The target is a TetR-like C-terminal domain-containing protein from Paenibacillus, and the chain used here may be only one domain of it. Proteins of the TetR family are typically transcriptional regulators.

Target sequence: MLFEHIYEHSAIYTVFMKSDMLIVLREKMFIALKKISTEELVYTRKDIDEELLIIYSLNALLGLIFHWVESSFKHSPAYMQEQLVKIINYHPTVAKTAIKGSTKR

The binder is a nanobody, a single antibody domain that reaches its target mainly through three loops, CDR1, CDR2 and CDR3.

Starting nanobody: EVQLVESGGGLVQAGGSLRLFCAASGFTFDELLDAWLRQAPGKRREWVALIFSDGEPHYADSVKDRFTISRDNAKNTVSLQMNSLKPEDTAIYFCARFDFFFPVLWGQGTQVTVSS

Computed backbone of the complex, before any changes:
């Protein structure tokens, strides 16, 4: 499990938490993961621009991971994994519906 | 078996220099970064310097311009040159190797003591 793997090694992320190095670490991880995604994966959907798919997917994943790190791992790894799966399958409704239902959160 | 071993610590007068070494046995350079961290008595462990796999170094503000991190890929070693040492640099210094997909490797630590 990706989130459990990250959590098991959270000590190093905690050391960088209050410094600019967390941002640099994220950028280096993006570059490494993009290289892997470009060079080692096979994409079967021809109607999707592969570069855009990779940029979108990696930034979304890293954004979720690093928000979790910055919250001092507030949620459990299992909760993070469960929420990631739900987010991936989410198809939001049109903003008109959201405006119509505008109440407290 | 992979292991990090620090060396080069010791007692030094304020204003002096030390060079720390971190050697990795049985491992090649597939890391995202190597780092030096330190922990003074009663304080949290803090990062000091790191060097990315592409050779790009970064330093904590407290040691910038006094410490230099370097890597020797042929010998699979990382070193920390510490100049103009101050009593506040007194700590146990640890090296660490980090890769996103593998456990963080830690050394056992080496004591650096700077006397006034």
């Amino acid at each position: 499990m990706l989130f459990e793997h990250i959590y098991e090694h959270s000590a190093i992320y905690t050391v960088f938490m209050k410094s600019d190095m967390l941002i640099v670490l994220r950028e280096k991880m993006f570059i490494a993961l993009k290289k892997i995604s470009t060079e080692e994966l096979v994409y079967t959907r021809k109607d999707i621009d592969e570069e855009l798919l990779i940029i979108y997917s990696l930034n979304a994943l890293l954004g979720l991971i690093f928000h979790w790190v910055e919250s001092s791992f507030k949620h459990s790894p299992a909760y993070m994994q469960e929420q990631l799966v739900k987010i991936i399958n989410y198809h939001p409704t049109v903003a008109k519906t959201a405006i119509k239902g505008s109440t407290k959160r | 078996e992979v292991q990090l071993v620090e060396s080069g610590g010791g007692l030094v007068q304020a204003g002096g220099s030390l060079r720390l070494f971190c050697a990795a046995s049985g491992f090649t350079f597939d890391e995202l970064l190597d780092a030096w961290l330190r922990q003074a008595p009663g304080k949290r462990r803090e990062w000091v310097a790191l060097i990315f796999s592409d050779g790009e170094p970064h330093y904590a503000d407290s040691v910038k311009d006094r410490f230099t991190i370097s890597r020797d890929n042929a010998k699979n070693t990382v070193s920390l040159q510490m100049n103009s040492l101050k009593p506040e640099d007194t700590a146990i210094y640890f090296c660490a190797r980090f890769d996103f997909f593998f456990p963080v490797l830690w050394g056992q630590g080496t004591q650096v003591t700077v006397s006034s």

Residues are numbered sequentially along each chain as shown, not by an antibody scheme. Structures and binding effects alike are computed: a model builds each complex and judges its interface, and nothing is measured in the laboratory.

In the starting model, the nanobody lies across a largely greasy, helical face of the target. From CDR3, Phe98 sits against the target's Ile12 and Tyr13, Phe100 reaches Leu2, Ile6 and Met29, Phe101 meets Leu33 and Ile36, and Val104 touches His9 and Ile12. From CDR2, Leu50 covers the target's Phe16 and Met21, while Phe52 lies over Met21, Val24 and Lys28. The binder's Asp54 and Glu56 both form salt bridges with the target's Lys28. Framework residues Leu37 and Trp47 add greasy contact around the target's Val15. One blemish is the binder's Arg44, which sits near the target's Lys18, positive beside positive.

Each mutant below is compared with the parent sequence, meaning the best design so far. The substitutions and their surroundings come first, leaving room for a guess.

The first mutant carries two CDR2 substitutions, phenylalanine 52 to aspartate and histidine 58 to methionine. In the parent sequence, Phe52 covers the target's Met21, Val24 and Lys28, and His58 leans on Met21. The pair is disfavored by the calculation, so the parent sequence stands. The model offers no trustworthy placement for either new side chain. A charged aspartate probably suits the greasy Met21 and Val24 poorly, but the two substitutions cannot be separated.

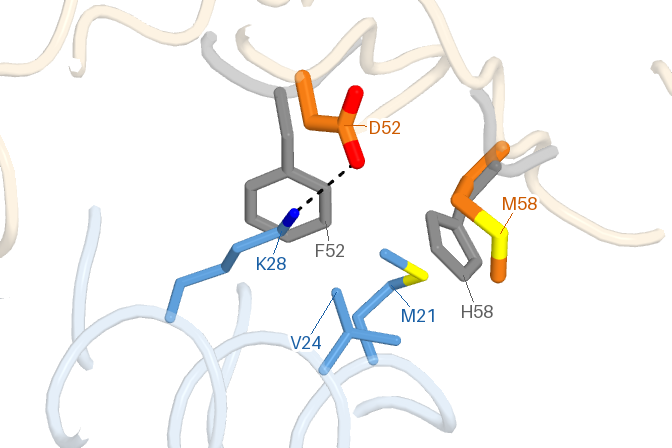
Phenylalanine 52 to aspartate and histidine 58 to methionine, near the target's Met21, Val24 and Lys28; the old side chains are gray, the new ones orange and the target's residues blue. These views use one predicted model apiece and draw its polar contacts as dashes; the text counts only contacts that most of the models share.

Next comes a single substitution at the same CDR2 position, phenylalanine 52 to arginine, facing the same Met21, Val24 and Lys28 of the target. The calculation disfavors this one too, and the parent sequence is kept. The new contacts cannot be read with confidence. A likely reason is charge: arginine is positive, like the target's Lys28.

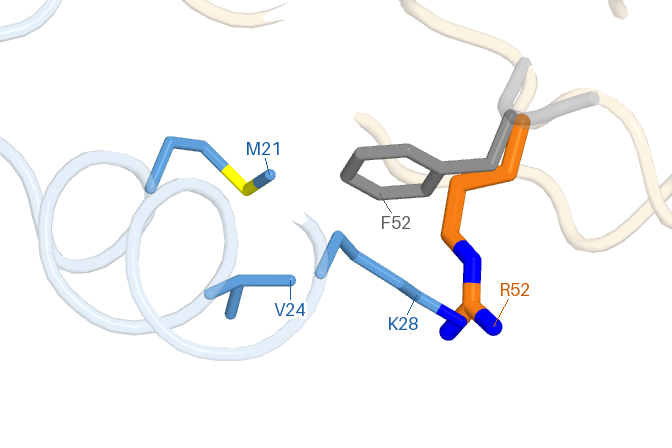
Phenylalanine 52 to arginine, laid onto the earlier design's pose, with the target's Met21, Val24 and Lys28.

Phenylalanine 52 to leucine keeps the position greasy but removes the aromatic ring that lies over the target's Met21, Val24 and Lys28. This mutant is again disfavored, and the parent sequence does not change. Its modelled contacts are too uncertain to interpret. Leucine is smaller and has no ring, so it may simply cover less of this patch.

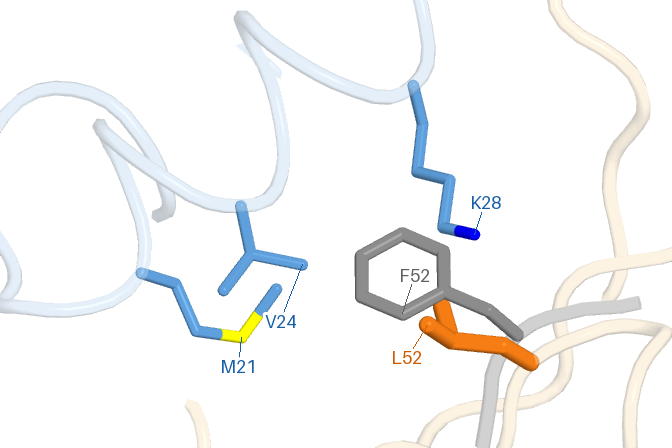
Phenylalanine 52 to leucine, with the target's Met21, Val24 and Lys28.

Attention moves to CDR3, where two substitutions arrive together: phenylalanine 101 to histidine and proline 103 to serine. Phe101 rests on the target's Leu33 and Ile36, while Pro103 only grazes His9. The calculation favors the double mutant, which becomes the parent sequence. His101 now hydrogen-bonds to the target's His5 through its backbone, and Ser103 also hydrogen-bonds to His5. Nearby, Phe100 gives up its own backbone hydrogen bond to His5 and its contact with Met29, but gains Ala32 and Ile36; Leu37 gains Ile12. Polar serine plausibly suits polar His5 better than proline does, though this mutant cannot say which substitution earns the gain.

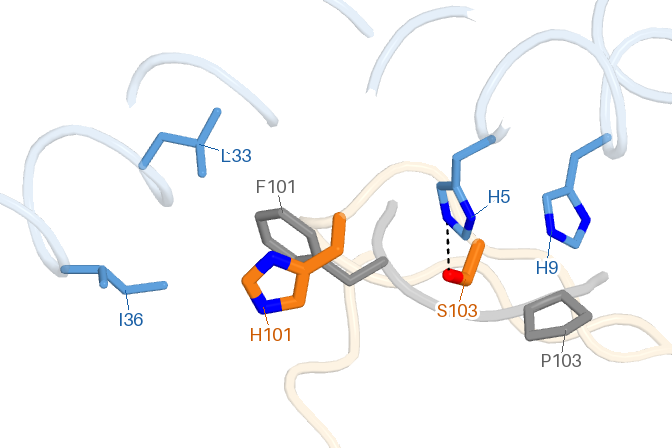
Phenylalanine 101 to histidine and proline 103 to serine, near the target's His5, His9, Leu33 and Ile36.

The following substitution is phenylalanine 98 to leucine, also in CDR3. In the parent sequence, Phe98 touches the target's Ile12, Tyr13 and Phe16. The swap is favored by the calculation and is carried forward. Leu98 keeps Tyr13 and picks up Leu25, while Phe100 adds contact with Leu33 and Leu37 loses Ile12. The smaller, still greasy side chain may fit this crowded spot more easily.

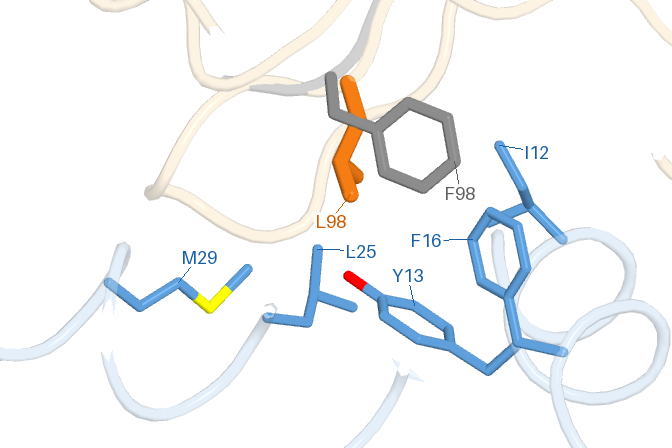
Phenylalanine 98 to leucine, with the target's Ile12, Tyr13, Phe16, Leu25 and Met29.

Three substitutions come together in the next mutant: aspartate 54 to glycine, alanine 96 to arginine and leucine 98 to tryptophan. Asp54 holds a salt bridge with the target's Lys28, Ala96 hardly meets Ile12, and Leu98 sits against Tyr13 and Leu25. The calculation strongly disfavors the combination, and the parent sequence remains. None of the three new residues is placed reliably. Glycine cannot replace the lost negative charge, and arginine and tryptophan both add bulk, but the blame cannot be divided among them.

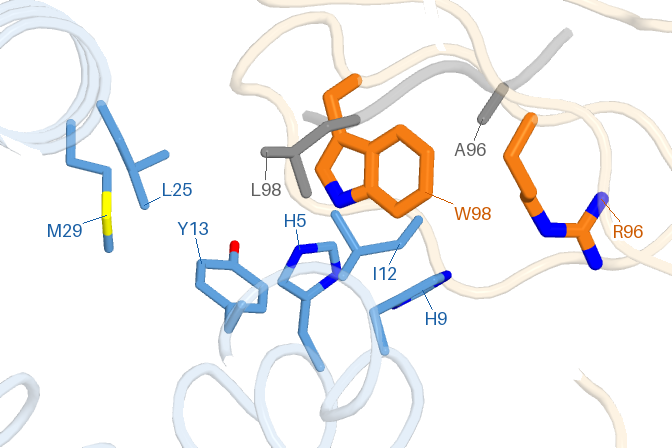
Alanine 96 to arginine and leucine 98 to tryptophan, near the target's His5, His9, Ile12, Tyr13, Leu25 and Met29.

Another pair follows: leucine 50 to tyrosine in CDR2 and phenylalanine 102 to tyrosine in CDR3. Leu50 covers the target's Phe16 and Met21; Phe102 is surrounded by Ile6, Tyr13, Met29, Ile65 and Phe66. This mutant, too, is strongly disfavored, leaving the parent sequence in place. The model gives no dependable contacts for either tyrosine. Each substitution brings a polar hydroxyl into greasy surroundings, a plausible cost, though which one matters more is unknown.

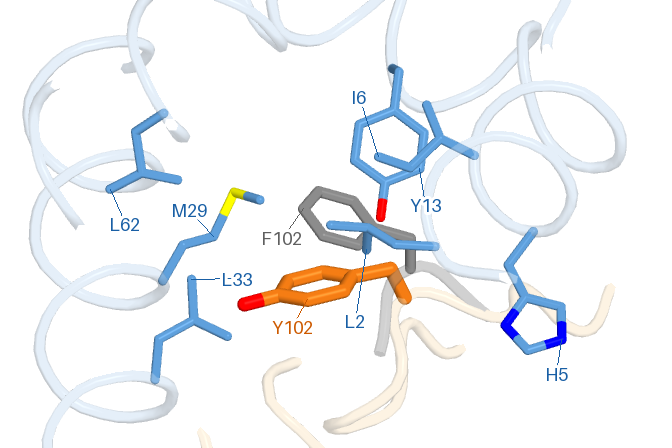
Phenylalanine 102 to tyrosine, with the target's Leu2, His5, Ile6, Tyr13, Met29, Leu33 and Leu62.

Histidine 58 to tyrosine returns to the edge of CDR2, where His58 touches the target's Met21. The calculation is indifferent, rating the mutant about level with the parent sequence, which is retained. Tyr58 keeps Met21 and adds Val24. The larger aromatic ring reaches further, yet the extra contact brings no clear predicted benefit.

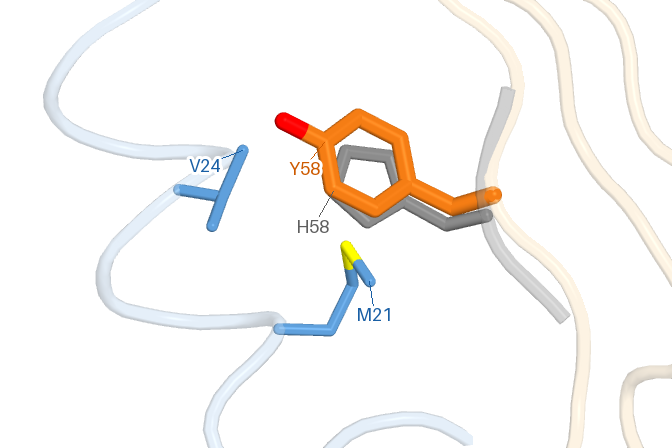
Histidine 58 to tyrosine, with the target's Met21 and Val24.

In CDR1, leucine 33 to phenylalanine enlarges a residue that makes only slight contact with the target's Leu25. Again the calculation sees essentially no difference, and the parent sequence stays. Phe33 does settle against Phe16 and Leu25, and Leu37 gains Ile12, but Phe100 loses Leu33. Gains and losses may roughly cancel.

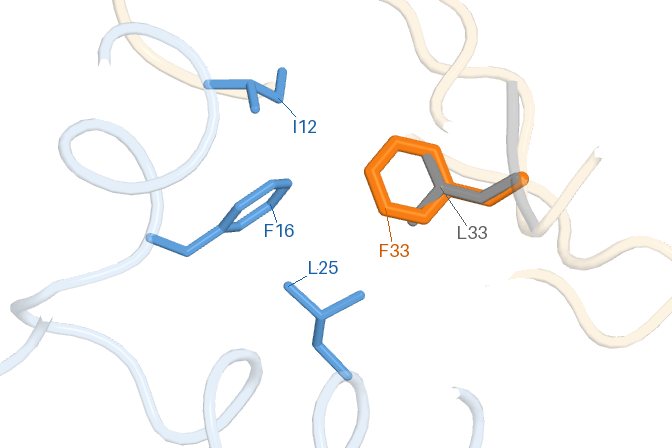
Leucine 33 to phenylalanine, with the target's Ile12, Phe16 and Leu25.

Serine 103 to isoleucine alters the CDR3 residue that hydrogen-bonds to the target's His5. The result is strongly disfavored, so serine stays in the parent sequence. No confident contacts emerge for Ile103. Its side chain is bulkier and purely greasy, so it cannot make serine's kind of hydrogen bond, which is the likeliest cost.

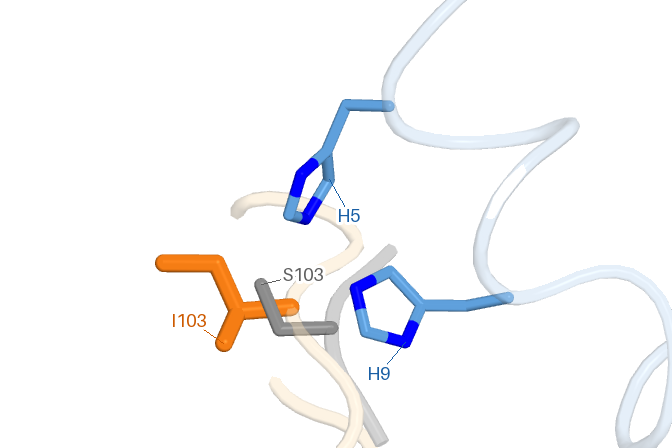
Serine 103 to isoleucine, with the target's His5 and His9.

Phenylalanine 52 to tryptophan keeps an aromatic side chain over the target's Met21, Val24, Leu25 and Lys28, but a larger one. The calculation strongly disfavors it, and the parent sequence is unchanged. The model cannot settle where Trp52 goes. Size is the probable problem, since the greasy, aromatic character is retained.

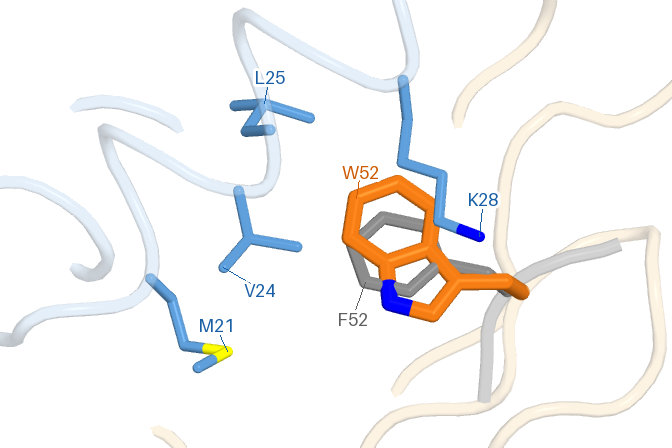
Phenylalanine 52 to tryptophan, with the target's Met21, Val24, Leu25 and Lys28.

Phenylalanine 100 to proline replaces a large aromatic residue in CDR3 with a compact, rigid one. Phe100 sits against the target's Ala32, Leu33 and Ile36. This substitution is favored by the calculation and enters the parent sequence. Pro100 touches the same three residues, while Phe102 gains Leu62 and Leu32 loses Leu25. Proline's rigidity may help hold the loop in shape, although the contacts alone do not prove it.

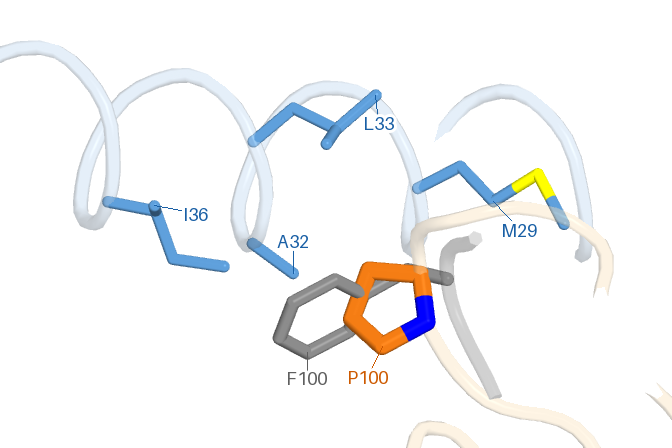
Phenylalanine 100 to proline, with the target's Met29, Ala32, Leu33 and Ile36.

Near the end of CDR3, valine 104 to leucine lengthens a side chain that sits against the target's His9 and Ile12; the residue's backbone also hydrogen-bonds to His9. The mutant is disfavored, and valine is kept in the parent sequence. Leu104 preserves all of those contacts, so the change lies elsewhere: Leu98 loses Leu25, and Phe102 loses Tyr13 while gaining a backbone hydrogen bond to His5. The added bulk may disturb these neighbors.

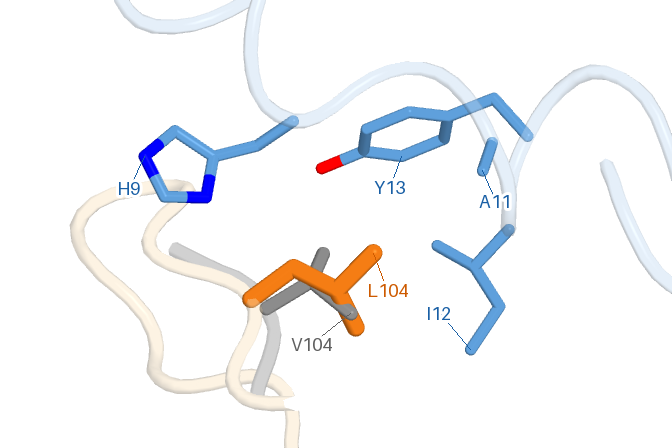
Valine 104 to leucine, with the target's His9, Ala11, Ile12 and Tyr13.

Leucine 50 to glutamine puts a polar side chain where Leu50 covers the target's Phe16 and Met21. The substitution is strongly disfavored by the calculation, and the parent sequence holds. Gln50 still touches Phe16 but loses Met21, and neighboring Phe52 loses Met21 as well. A polar side chain is probably a poor partner for this greasy pair.

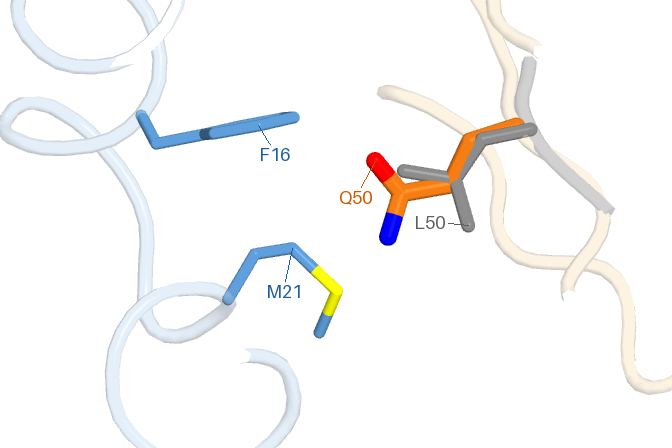
Leucine 50 to glutamine, with the target's Phe16 and Met21.

Three substitutions now arrive at once: glutamate 31 to tyrosine in CDR1, proline 57 to isoleucine in CDR2 and histidine 101 to phenylalanine in CDR3. Glu31 and Pro57 have no steady contact with the target, and His101 only skims His5, Leu33 and Ile36. Together they are favored, and all three join the parent sequence. Phe101 rests firmly on Leu33 and Ile36, with a backbone hydrogen bond to His5. Tyr31 and Ile57 still lack steady contacts, and the binder's Asp30 comes near the target's Glu40, an unhelpful pairing of like charges. Greasy contact from Phe101 is the most visible improvement, but the gain belongs to the trio until they are separated.

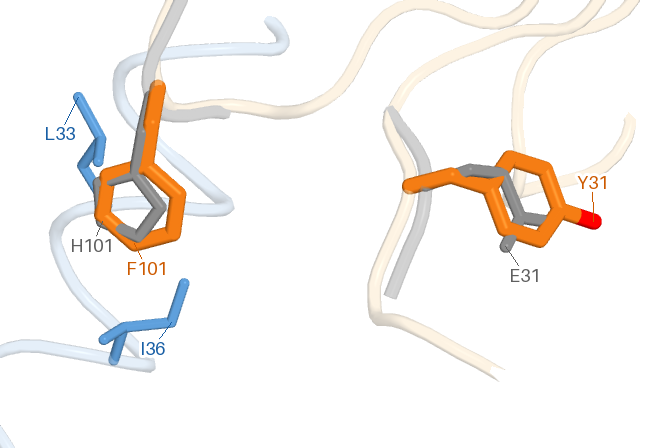
Glutamate 31 to tyrosine and histidine 101 to phenylalanine, near the target's Leu33 and Ile36.

Valine 104 to threonine keeps the side chain's size but makes it partly polar, at the position that contacts the target's His9 and Ile12. To the calculation it is a near tie, and the parent sequence is retained. Thr104 keeps the backbone hydrogen bond to His9 and the contact with Ile12, but its side chain no longer rests on His9; Trp106 gains Ala11. Similar size probably explains the tolerance.

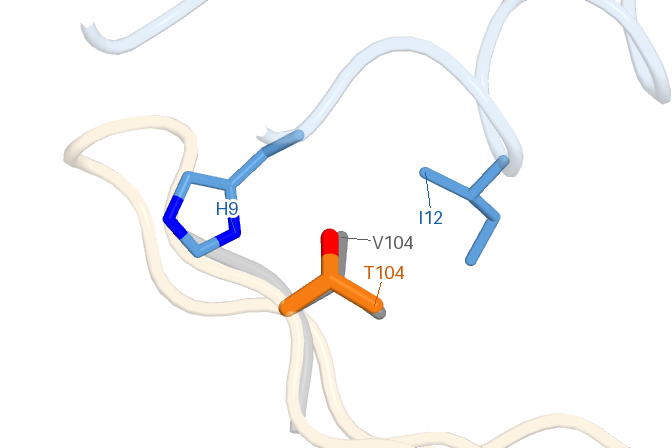
Valine 104 to threonine, with the target's His9 and Ile12.

Glutamate 56 to aspartate shortens one of the two acidic CDR2 side chains that form salt bridges with the target's Lys28. The predicted effect is negligible, and the parent sequence stays as it is. Asp56 keeps the salt bridge and also lies against Lys28. The negative charge is preserved, which likely matters more here than side-chain length.

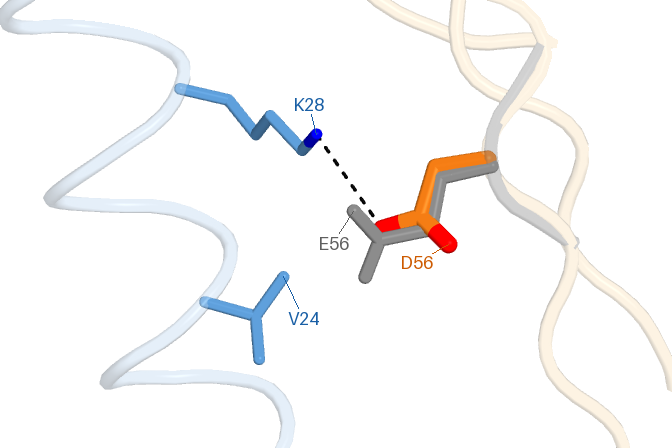
Glutamate 56 to aspartate, with the target's Val24 and Lys28.

Aspartate 54 to asparagine alters the other acidic residue paired with the target's Lys28, keeping nearly the same size but removing the charge. The calculation strongly disfavors it, and aspartate remains in the parent sequence. The binder shifts to a different pose, in which Asn54 touches Met21 and the salt bridge is gone. Loss of the negative charge is the likely cause.

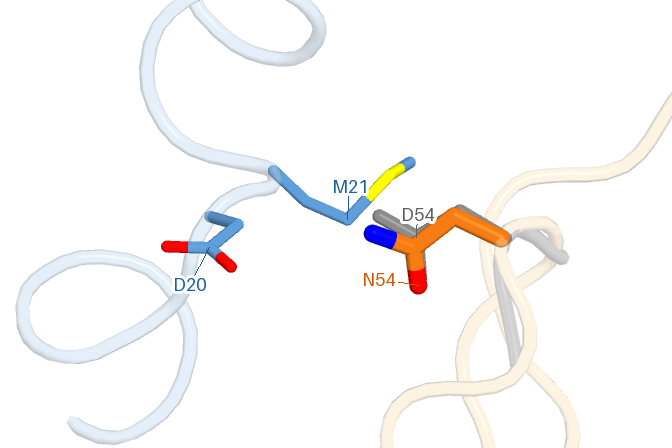
Aspartate 54 to asparagine, the old binder laid onto the new pose, with the target's Asp20 and Met21.

Leucine 33 to glutamine makes a CDR1 residue polar where it just brushes the target's Leu25. The calculation finds the mutant roughly equal to the parent sequence, which is kept. Gln33 makes only faint contact with Leu25 and Lys28. Around it, Tyr31 gains Ala32, Lys35 and Ile36, and Asp30 moves away from Glu40, but Leu32 loses Lys28 and Met29. A residue with so little contact may have little to lose.

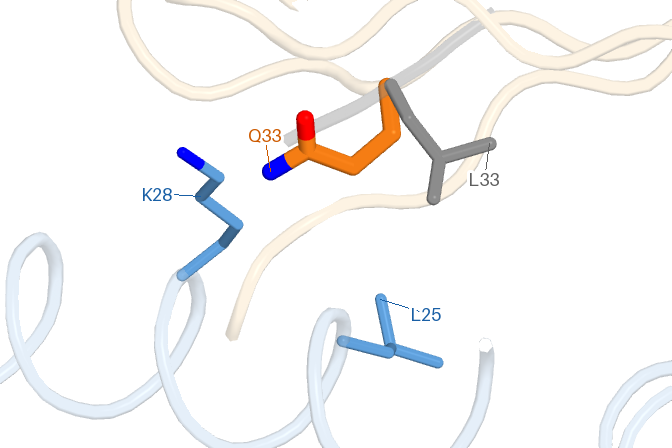
Leucine 33 to glutamine, with the target's Leu25 and Lys28.

The overall best is therefore the mutant that brought in Tyr31, Ile57 and Phe101, built on the earlier Leu98, Pro100 and Ser103. Position 101 has returned to its original phenylalanine, so five residues differ from the start.

Final nanobody: EVQLVESGGGLVQAGGSLRLFCAASGFTFDYLLDAWLRQAPGKRREWVALIFSDGEIHYADSVKDRFTISRDNAKNTVSLQMNSLKPEDTAIYFCARLDPFFSVLWGQGTQVTVSS

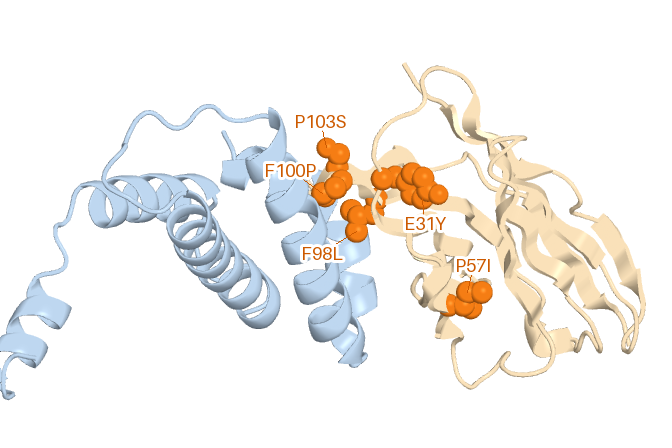
The whole final complex, with the target in pale blue, the binder in pale orange and the side chains that differ from the start as orange spheres.

The calculation strongly favors this design over the starting one, with moderate confidence in the modelled interface. Whether it binds in reality is unknown.

What the predictions favor is a binder that covers the target's greasy helical face snugly and answers Lys28 with negative charge. In CDR2, position 52 calls for phenylalanine: aspartate, arginine, leucine and tryptophan are all disfavored there, although aspartate was seen only alongside another substitution. Position 50 wants a greasy leucine against Phe16 and Met21; glutamine fails alone, and tyrosine fails in a pair. Position 54 needs a true negative charge, since even asparagine is strongly disfavored. Position 56 accepts either acid.

In CDR3, serine suits position 103 near His5, and isoleucine should be avoided. Leucine is favored over phenylalanine at 98, and proline over phenylalanine at 100. Position 104 tolerates valine or threonine but not the longer leucine. Phenylalanine at 101 offers good contact with Leu33 and Ile36, but its worth is unsettled, because histidine and phenylalanine each arrived there in a favored combination. Phenylalanine at 102 fills a deeply greasy setting, and the case against tyrosine there rests on a paired mutant.

Positions 33 and 58 look more forgiving: phenylalanine or glutamine at 33, and tyrosine at 58, change little. More contacts do not guarantee a better prediction. The safer guide is to match grease with grease, keep the charges facing Lys28 negative, and avoid extra bulk where the fit is already close.